The target is a DUF503 domain-containing protein from Peptococcus.

Target sequence: MTLFYLELQGTLPMAESLKEKRMPLESLKASLKRHYNVSVLEVGDRDKWQVALIGIAGLAGSDAQADRSMDDIINHADLNWPGDIRVQDRIFLL

Starting antibody Fv, with heavy (HC) and light (LC) chains each numbered sequentially: VH: EVQLVESGGGLVQPGGSLRLSCAASEITFSGYAMRWVRQAPGKGLEWVSDITEYGKTYYADSVKGRFSISRDNSKNTMYLQMSDLRAEDTAVYYCARGRSLSRGSIEVWGQGTTVTVSS VL: DIQMTQSPASLSASVGDRVTISCQASQDINYFLNWYQHKPGRAPKLLIFDADRLETGVPSRFSGSGSGTHFTLTISSLQPEDIATYYCLQQFSVLRTFGGGTKVEIK

Predicted starting complex, target first:
């Protein structure tokens, strides 16, 4: 059993308010929770509208399965985020 | 040493097409963003195109609609399909594989391939 | 587009000198800025990523600083092998843009 943590950074270069950040952020959080067995929180840069720092935690049966799950989650975020997605950290916990 | 190898450059007439390739045998492209950057004679570096780990593509305005970036992770290869080539596309074209903190890998570049657009 | 303005366009310095190169962005790019070294006939080389992080294998005499719109690359003690053109690149926008470059020469 592997506990994993994935930290993603999403850019929104055209956002001009925190409200314009909130819509794509809440949409991504909801779709990740719907498609994957994960917890999702904004974990930093909450006062910046051009950047979202997103923490994602989940469980997998093995380290190999955790890596595949994180790859799938990153792909989902990349396809569904209006800006760019960058992996800040991906780690195994426990 | 890890090294990317570009190929497919050459002399082409205006309005013509070329396909550039970027490959490596000792490193994987799967899970990495890839990039094309060019340098025209006597000029600085110019970003051309990115492709994300999972296939999302971005292009400089100067090439959008004429160039198409793609990747084939099973062949460990990235491509740049160039169409409707113009004199200003004359440059050395470099490919790069982006870094990954989680995989402990660095950004890696090729030595470039030359494209010359001339009648 | 986000415009990146580098200064100076060129400089000459002696071996051992401290060299500082500036990069100015036309809008706030947070810390999404890289520094590259490019020598004629060779591939570009990443020196600094995310404004102030040193890439693996890059000498510690290189450092970066800044955030928002103003960034600097510093070479604490210039060496003969540091003759190159240096470029900043912003990666905040999906439309990436390089600065115009700073050519560094030894006196």
């Amino acid at each position: 059993m592997t506990l994993f943590y994935l930290e993603l950074q999403g850019t929104l270069p055209m956002a001009e308010s925190l409200k314009e950040k909130r819509m794509p952020l809440e949409s991504l959080k909801a779709s990740l929770k719907r498609h994957y067995n994960v917890s999702v929180l904004e974990v930093g840069d909450r006062d910046k509208w051009q950047v979202a720092l997103i923490g994602i935690a989940g469980l997998a049966g093995s380290d190999a399965q955790a890596d595949r799950s994180m790859d799938d989650i990153i792909n989902h975020a990349d396809l569904n985020w209006p800006g760019d997605i960058r992996v800040q950290d991906r780690i195994f916990l426990l | 040493e890890v090294q990317l190898v570009e190929s497919g450059g050459g002399l082409v007439q205006p309005g013509g097409s070329l396909r550039l390739s970027c490959a490596a045998s000792e490193i994987t492209f799967s899970g990495y963003a890839m990039r094309w950057v060019r340098q025209a004679p006597g000029k600085g570096l110019e970003w051309v195109s990115d492709i994300t780990e999972y296939g999302k593509t971005y292009y400089a305005d100067s090439v959008k609609g004429r160039f198409s970036i793609s990747r084939d992770n099973s062949k460990n290869t990235m491509y740049l399909q160039m169409s409707d080539l113009r004199a200003e596309d004359t440059a050395v074209y470099y490919c790069a594989r982006g870094r990954s903190l989680s995989r402990g890998s660095i950004e890696v570049w090729g030595q470039g391939t030359t494209v010359t657009v001339s009648s | 587009d986000i415009q990146m303005t580098q200064s100076p366009a060129s400089l000459s310095a002696s071996v051992g000198d401290r060299v500082t190169i500036s990069c100015q962005a036309s809008q706030d790019i947070n810390y999404f800025l890289n520094w590259y070294q490019h020598k004629p006939g060779r591939a570009p080389k990443l020196l600094i990523f995310d404004a102030d992080r040193l890439e693996t294998g890059v000498p510690s005499r290189f450092s970066g600083s800044g955030s928002g719109t103003h960034f600097t690359l510093t070479i604490s003690s210039l060496q003969p092998e540091d003759i190159a053109t240096y470029y900043c690149l912003q990666q905040f926008s999906v439309l990436r843009t390089f600065g115009g470059g700073t050519k560094v020469e030894i006196k």

None of these binders has been made or assayed; all structures and binding effects are predictions.

## Design 1

Combining HC Tyr54Phe and Tyr58Arg with LC Phe32Tyr and Phe92His reduces predicted binding. No reliable pose emerges to explain why. HC Tyr54 loses the hydroxyl that bonds to the target's Asp71 backbone, and both LC packing residues become more polar. The starting Fv remains the template, the design on which the next is built.

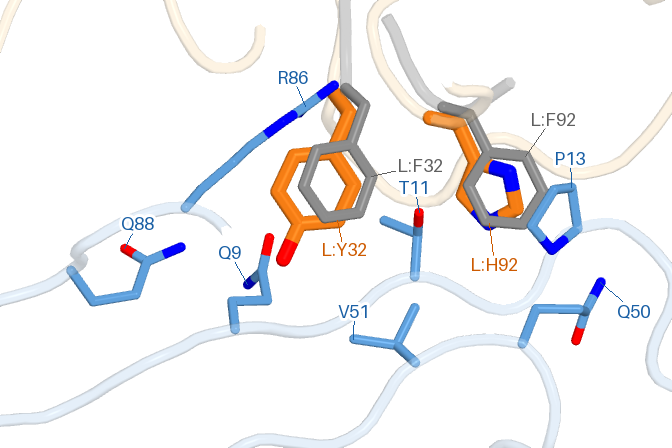
LC Phe32Tyr and Phe92His are overlaid on the template pose, with old side chains gray, new ones orange, and target residues, including Thr11 and Pro13, blue. These views use one predicted model apiece and draw its polar contacts as dashes; the text goes by what most predictions agree on, which may be fewer bonds.

## Design 2

HC Leu101Phe, Ser102Gly and Arg103Ile are together predicted to be harmful. They remove side chains that pack against target Arg90 and form a salt bridge with Asp71, although the new pose is too uncertain to establish a cause. The template is kept.

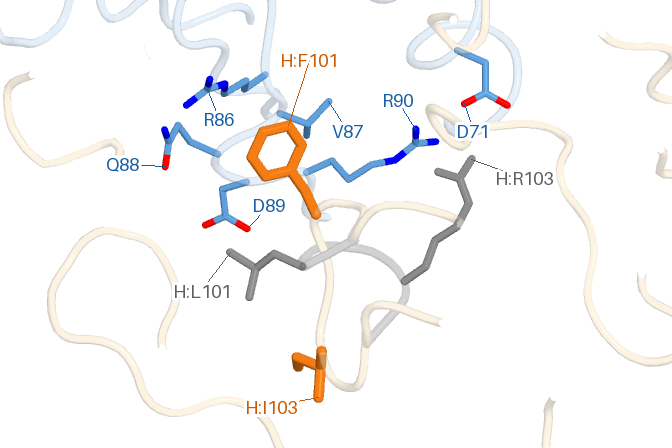
HC Leu101Phe and Arg103Ile are overlaid on the template pose near target Asp71, Gln88 and Arg90.

## Design 3

With LC Asn30Ile, Phe92Leu and Val94Leu, predicted binding is improved. LC Ile30 reaches target Lys48 and Gln50 as well as Val51, and LC Leu94 meets Pro13 and Gly83, where valine has no lasting contact. LC Leu92 trades a backbone hydrogen bond to target Thr11 for packing. New hydrogen bonds join HC Tyr58 to target Asp84 and LC Asp28 to Gln50. These gains plausibly outweigh the losses, including the HC Arg103 salt bridge. This becomes the template.

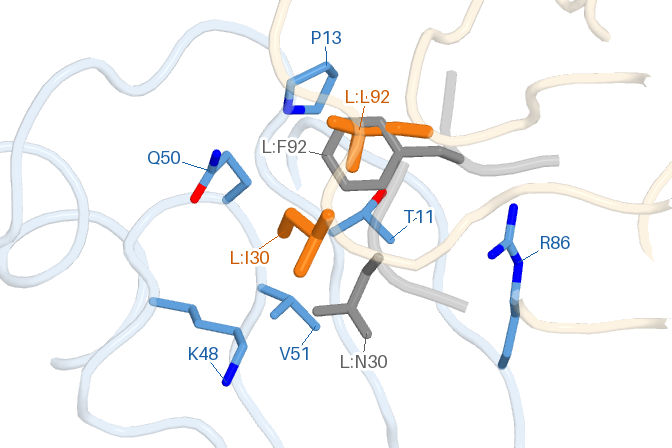
LC Phe92Leu and Asn30Ile are shown with target Pro13, Lys48, Gln50 and Val51.

## Design 4

A design carrying HC Tyr58Asn and Arg103Trp with LC Phe32Leu and Gln91Glu is predicted to bind more tightly. The contacts explain this poorly: the HC Tyr58 hydrogen bond disappears, and LC Leu32 only grazes a surface that phenylalanine covers. Charge may matter, since HC Arg103 no longer sits near target Arg90, and LC Glu91 places an acid near target Arg86. All four replacements enter the template.

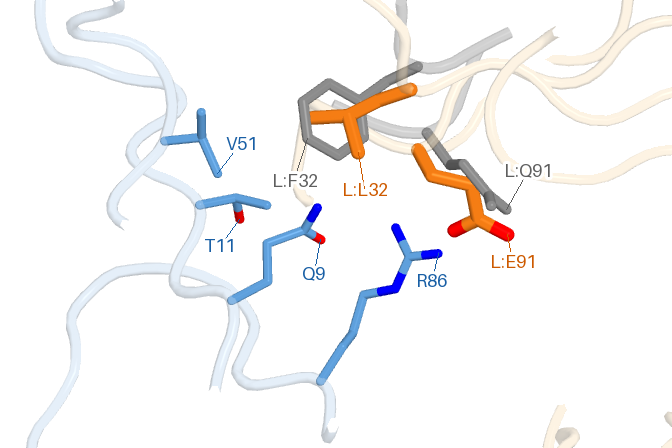
LC Phe32Leu and Gln91Glu are shown with target Gln9, Thr11, Val51 and Arg86.

## Design 5

HC Lys56Leu and Leu101Ser with LC Leu92Gln are predicted to be severely damaging. No dependable pose results. Leucine cannot reproduce the hydrogen bonds from HC Lys56 to the target backbone at Trp81 and Gly83, and glutamine may suit target Pro13 less well than LC Leu92 does. The template stands.

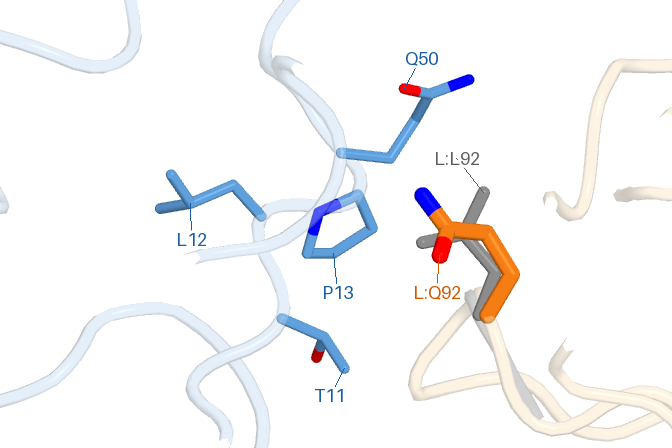
LC Leu92Gln is overlaid on the template pose near target Pro13 and Gln50.

## Design 6

After HC Thr52Ile and Leu101Asp with LC Ile30Val, predicted binding is reduced. HC Ile52 still touches target Asp78 but lacks a hydroxyl to bond with it. HC Asp101 scarcely reaches target Gln88, and the shorter LC Val30 loses Val51. These losses probably add up, and none of the replacements is kept.

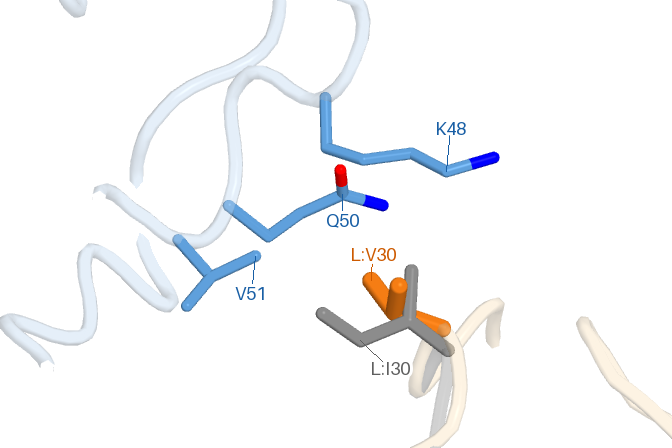
LC Ile30Val is shown with target Lys48, Gln50 and Val51.

## Design 7

The combination of HC Tyr54Asn with LC Tyr31Arg and Leu94Asn is predicted to be deleterious. LC Arg31 gives up the tyrosine's hydrogen bonds to target Gln9 and Asp45. HC Asn54 bonds to target Asp78, but HC Thr52 lets go of it. Gains elsewhere, including a salt bridge from LC Asp28 to target Lys48, apparently fail to compensate. The template is retained.

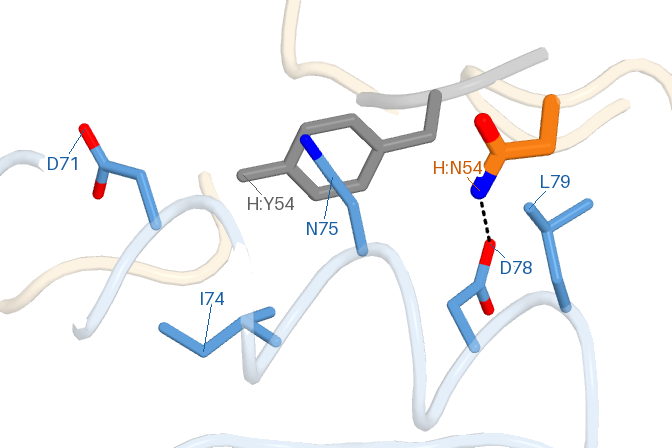
HC Tyr54Asn is shown with target Asp71, Asn75, Asp78 and Leu79.

## Design 8

HC Leu101Ala with LC Asp50Tyr and Leu92Lys greatly reduces predicted binding. Without a trustworthy pose, explanations are tentative. LC Lys92 brings charge to a packing site at target Pro13, while LC Tyr50 substitutes a bulky ring for an acid near target Arg86. The template does not change.

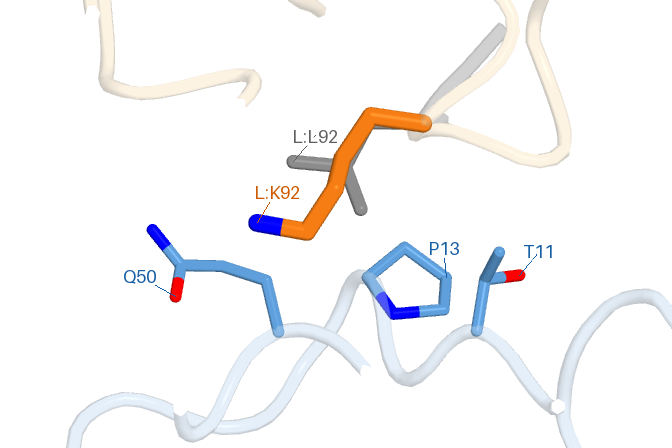
LC Leu92Lys is overlaid on the template pose near target Thr11, Pro13 and Gln50.

## Design 9

With HC Glu53Ser and Ser102Lys plus LC Ile30Asp, the Fv is predicted to bind more weakly. HC Ser53 gains a hydrogen bond to target Asn75, but HC Lys102 sets a positive charge beside Arg90. LC Asp30 also surrenders most of the packing against target Lys48, Gln50 and Val51. Repulsion and lost packing may both contribute, and the design is set aside.

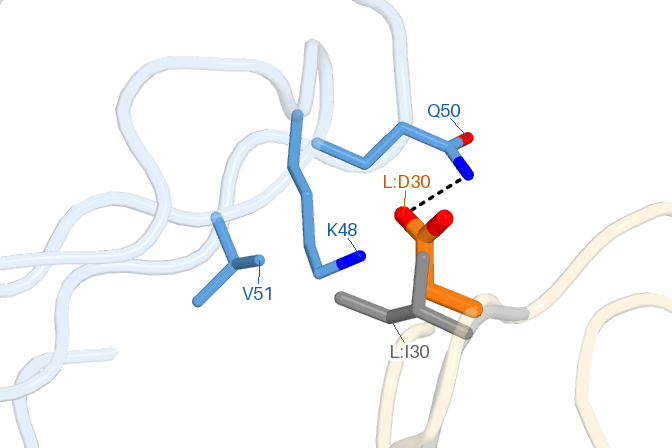
LC Ile30Asp is shown with target Lys48, Gln50 and Val51.

## Design 10

HC Lys56Leu and Ser102Glu with LC Leu94Lys are predicted to be very harmful. The Fv cannot be placed with confidence. An acid near target Arg90 looks attractive, but any benefit may be overwhelmed by losing the HC Lys56 hydrogen bonds and putting lysine where LC Leu94 meets target Gly83. The template is kept.

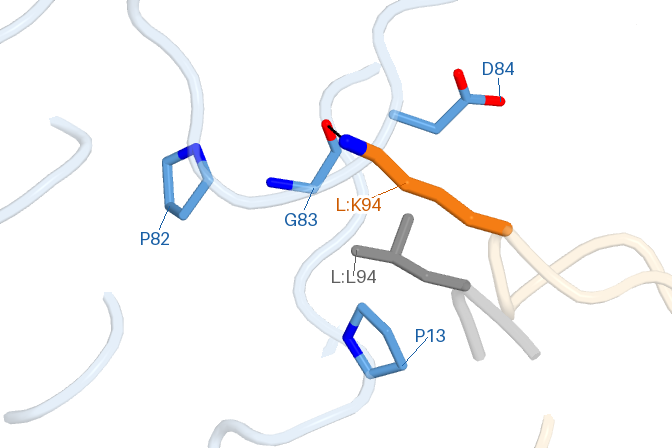
LC Leu94Lys is shown with target Pro13, Gly83 and Asp84.

## Design 11

Pairing HC Thr52Val with LC Leu92Ile reduces predicted binding. Valine preserves threonine's shape and its packing against target Asp78, but not its hydrogen bond. LC Ile92 keeps target Gln50 and loses Pro13, suggesting that branching matters as well as hydrophobicity. Neither replacement is carried forward.

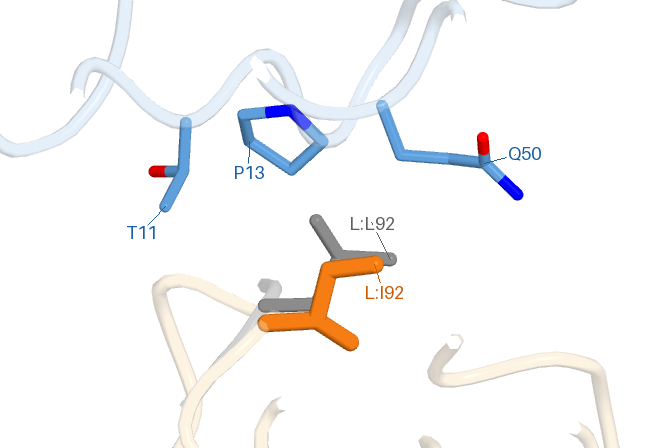
LC Leu92Ile is shown with target Thr11, Pro13 and Gln50.

## Design 12

LC Leu92Arg and Leu94Ser are predicted to be strongly deleterious. The two leucines rest against target Pro13, Gln50 and Gly83, and polar replacements probably undo that packing, though no reliable pose is available to show it. The template keeps both leucines.

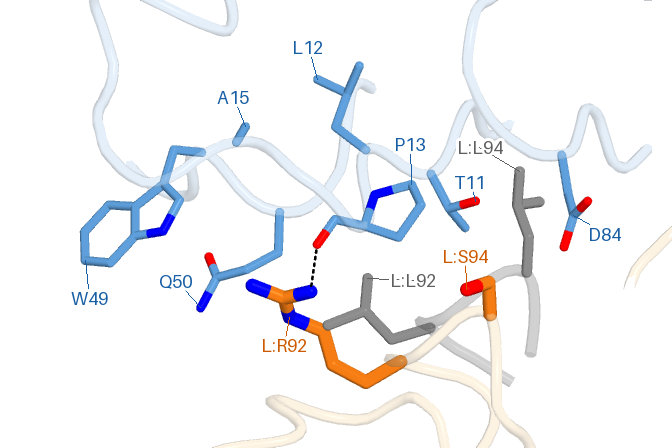
LC Leu92Arg and Leu94Ser are overlaid on the template pose near target Pro13, Gln50 and Asp84.

## Design 13

With HC Tyr54Ile and Leu101Ala, predicted binding is greatly improved. HC Ile54 forgoes the hydrogen bond to the target's Asp71 backbone and lies along the helix at Asn75, Asp78 and Leu79. HC Ala101 touches target Val87 as well as Gln88. HC Lys56 adds a salt bridge and a backbone hydrogen bond with target Asp78, and HC Ser102 bonds to Arg90. The smaller side chains may let the heavy chain settle more snugly. HC Ala101 also occurs in Design 8, a reminder that a combined outcome does not judge each replacement. This becomes the template.

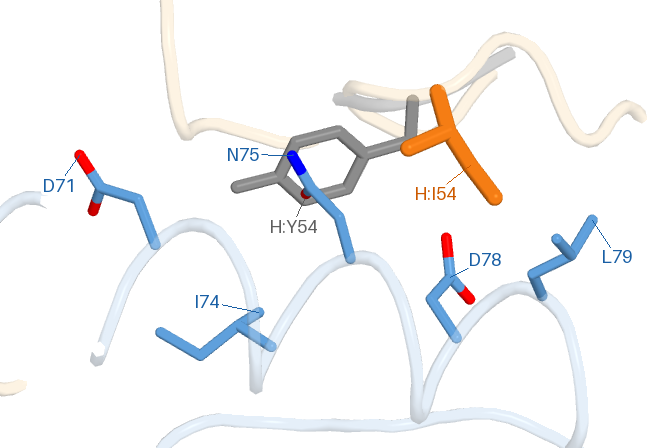
HC Tyr54Ile is shown with target Asn75, Asp78 and Leu79.

## Design 14

HC Glu53Leu and Ile54Tyr with LC Leu92Phe and Leu94Val give an Fv predicted to bind much more weakly. HC Tyr54 recovers its bond to target Asp71 but leaves Asp78 and Leu79, while LC Val94 loses Gly83. The packing of HC Ala101 against target Val87 and the HC Ser102 hydrogen bond also vanish, consistent with a looser fit. The template stands.

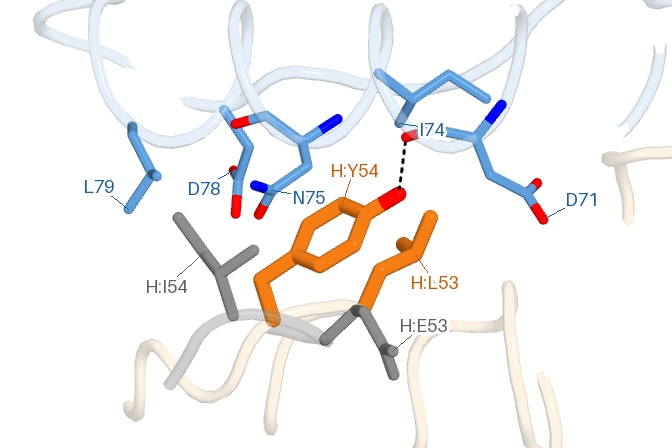
HC Ile54Tyr and Glu53Leu are shown with target Asp71, Ile74 and Asn75.

## Design 15

Introducing HC Glu53Ser with LC Ile30Asn, Leu32Asn and Leu92Arg sharply reduces predicted binding. No credible pose is found. Making LC positions 30 and 92 polar probably sacrifices packing around target Pro13, Gln50 and Val51. The template is retained.

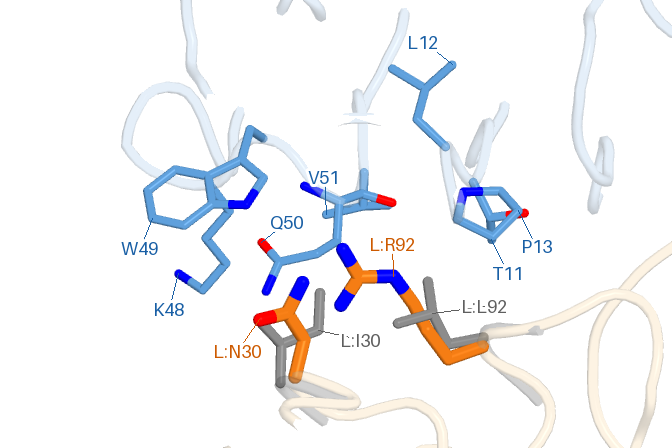
LC Ile30Asn and Leu92Arg are overlaid on the template pose near target Pro13, Gln50 and Val51.

## Design 16

LC Leu32Phe and Leu92Thr are predicted to be highly damaging. LC Phe32 packs against target Gln9, Thr11 and Val51, but LC Thr92 leaves Gln50 and only brushes Pro13. The pose shifts, and both the HC Ser102 bond to target Arg90 and the LC Leu94 contact with Gly83 are lost. A local gain thus seems unable to offset a disturbed overall fit. Neither replacement is kept.

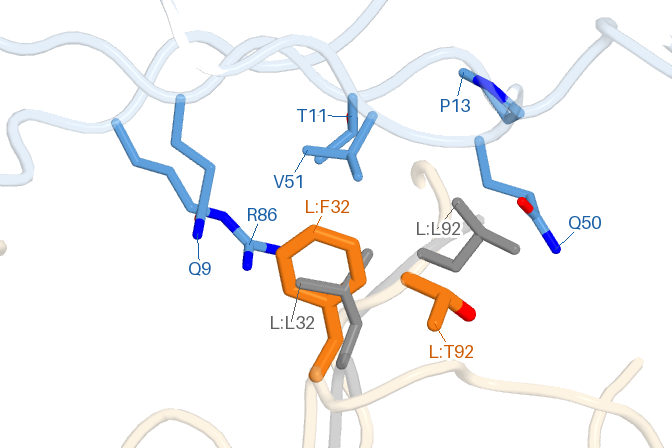
LC Leu32Phe and Leu92Thr are shown with target Gln9, Thr11, Pro13 and Val51.

## What the target asks of a binder

Design 13 is the best overall and is predicted to bind far more tightly than the starting Fv. It carries HC Tyr54Ile, Tyr58Asn, Leu101Ala and Arg103Trp, with LC Asn30Ile, Phe32Leu, Gln91Glu, Phe92Leu and Val94Leu.

Final sequence: VH: EVQLVESGGGLVQPGGSLRLSCAASEITFSGYAMRWVRQAPGKGLEWVSDITEIGKTNYADSVKGRFSISRDNSKNTMYLQMSDLRAEDTAVYYCARGRSASWGSIEVWGQGTTVTVSS VL: DIQMTQSPASLSASVGDRVTISCQASQDIIYLLNWYQHKPGRAPKLLIFDADRLETGVPSRFSGSGSGTHFTLTISSLQPEDIATYYCLQELSLLRTFGGGTKVEIK

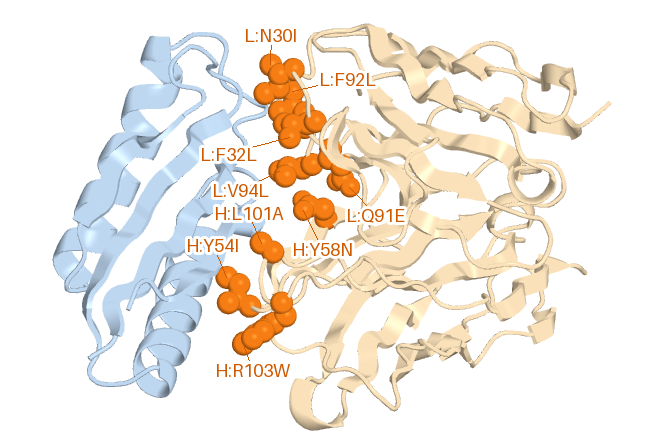
The final complex shows the target in pale blue, the binder in pale orange, and side chains that differ from the start as orange spheres.

Because every design changes several residues, preferences at single positions are inferences. The predictions favor aliphatic side chains of the right shape: LC Ile30 against target Lys48, Gln50 and Val51, LC Leu92 against Pro13 and Gln50, LC Leu94 against Gly83, and HC Ile54 along the helix. Small residues, HC Ala101 and Ser102, suit the target strand from Val87 to Arg90.

Around this packing, they favor specific polar partners. HC Thr52 offers a hydroxyl to target Asp78, and HC Lys56 engages that acid and the nearby backbone. LC Tyr31 bonds to target Gln9 and Asp45, and LC Asp28 to Gln50, while LC Glu91 and Arg96 pair with target Arg86 and Asp84, respectively.

The predictions disfavor polar or charged residues at LC 30, 92 and 94, nonpolar ones at HC 52 and 56, and positive charge beside target Arg90. Designs that restore aromatic rings at HC 54, LC 32 or LC 92 also fare poorly in the modelling, even where a ring adds contacts of its own.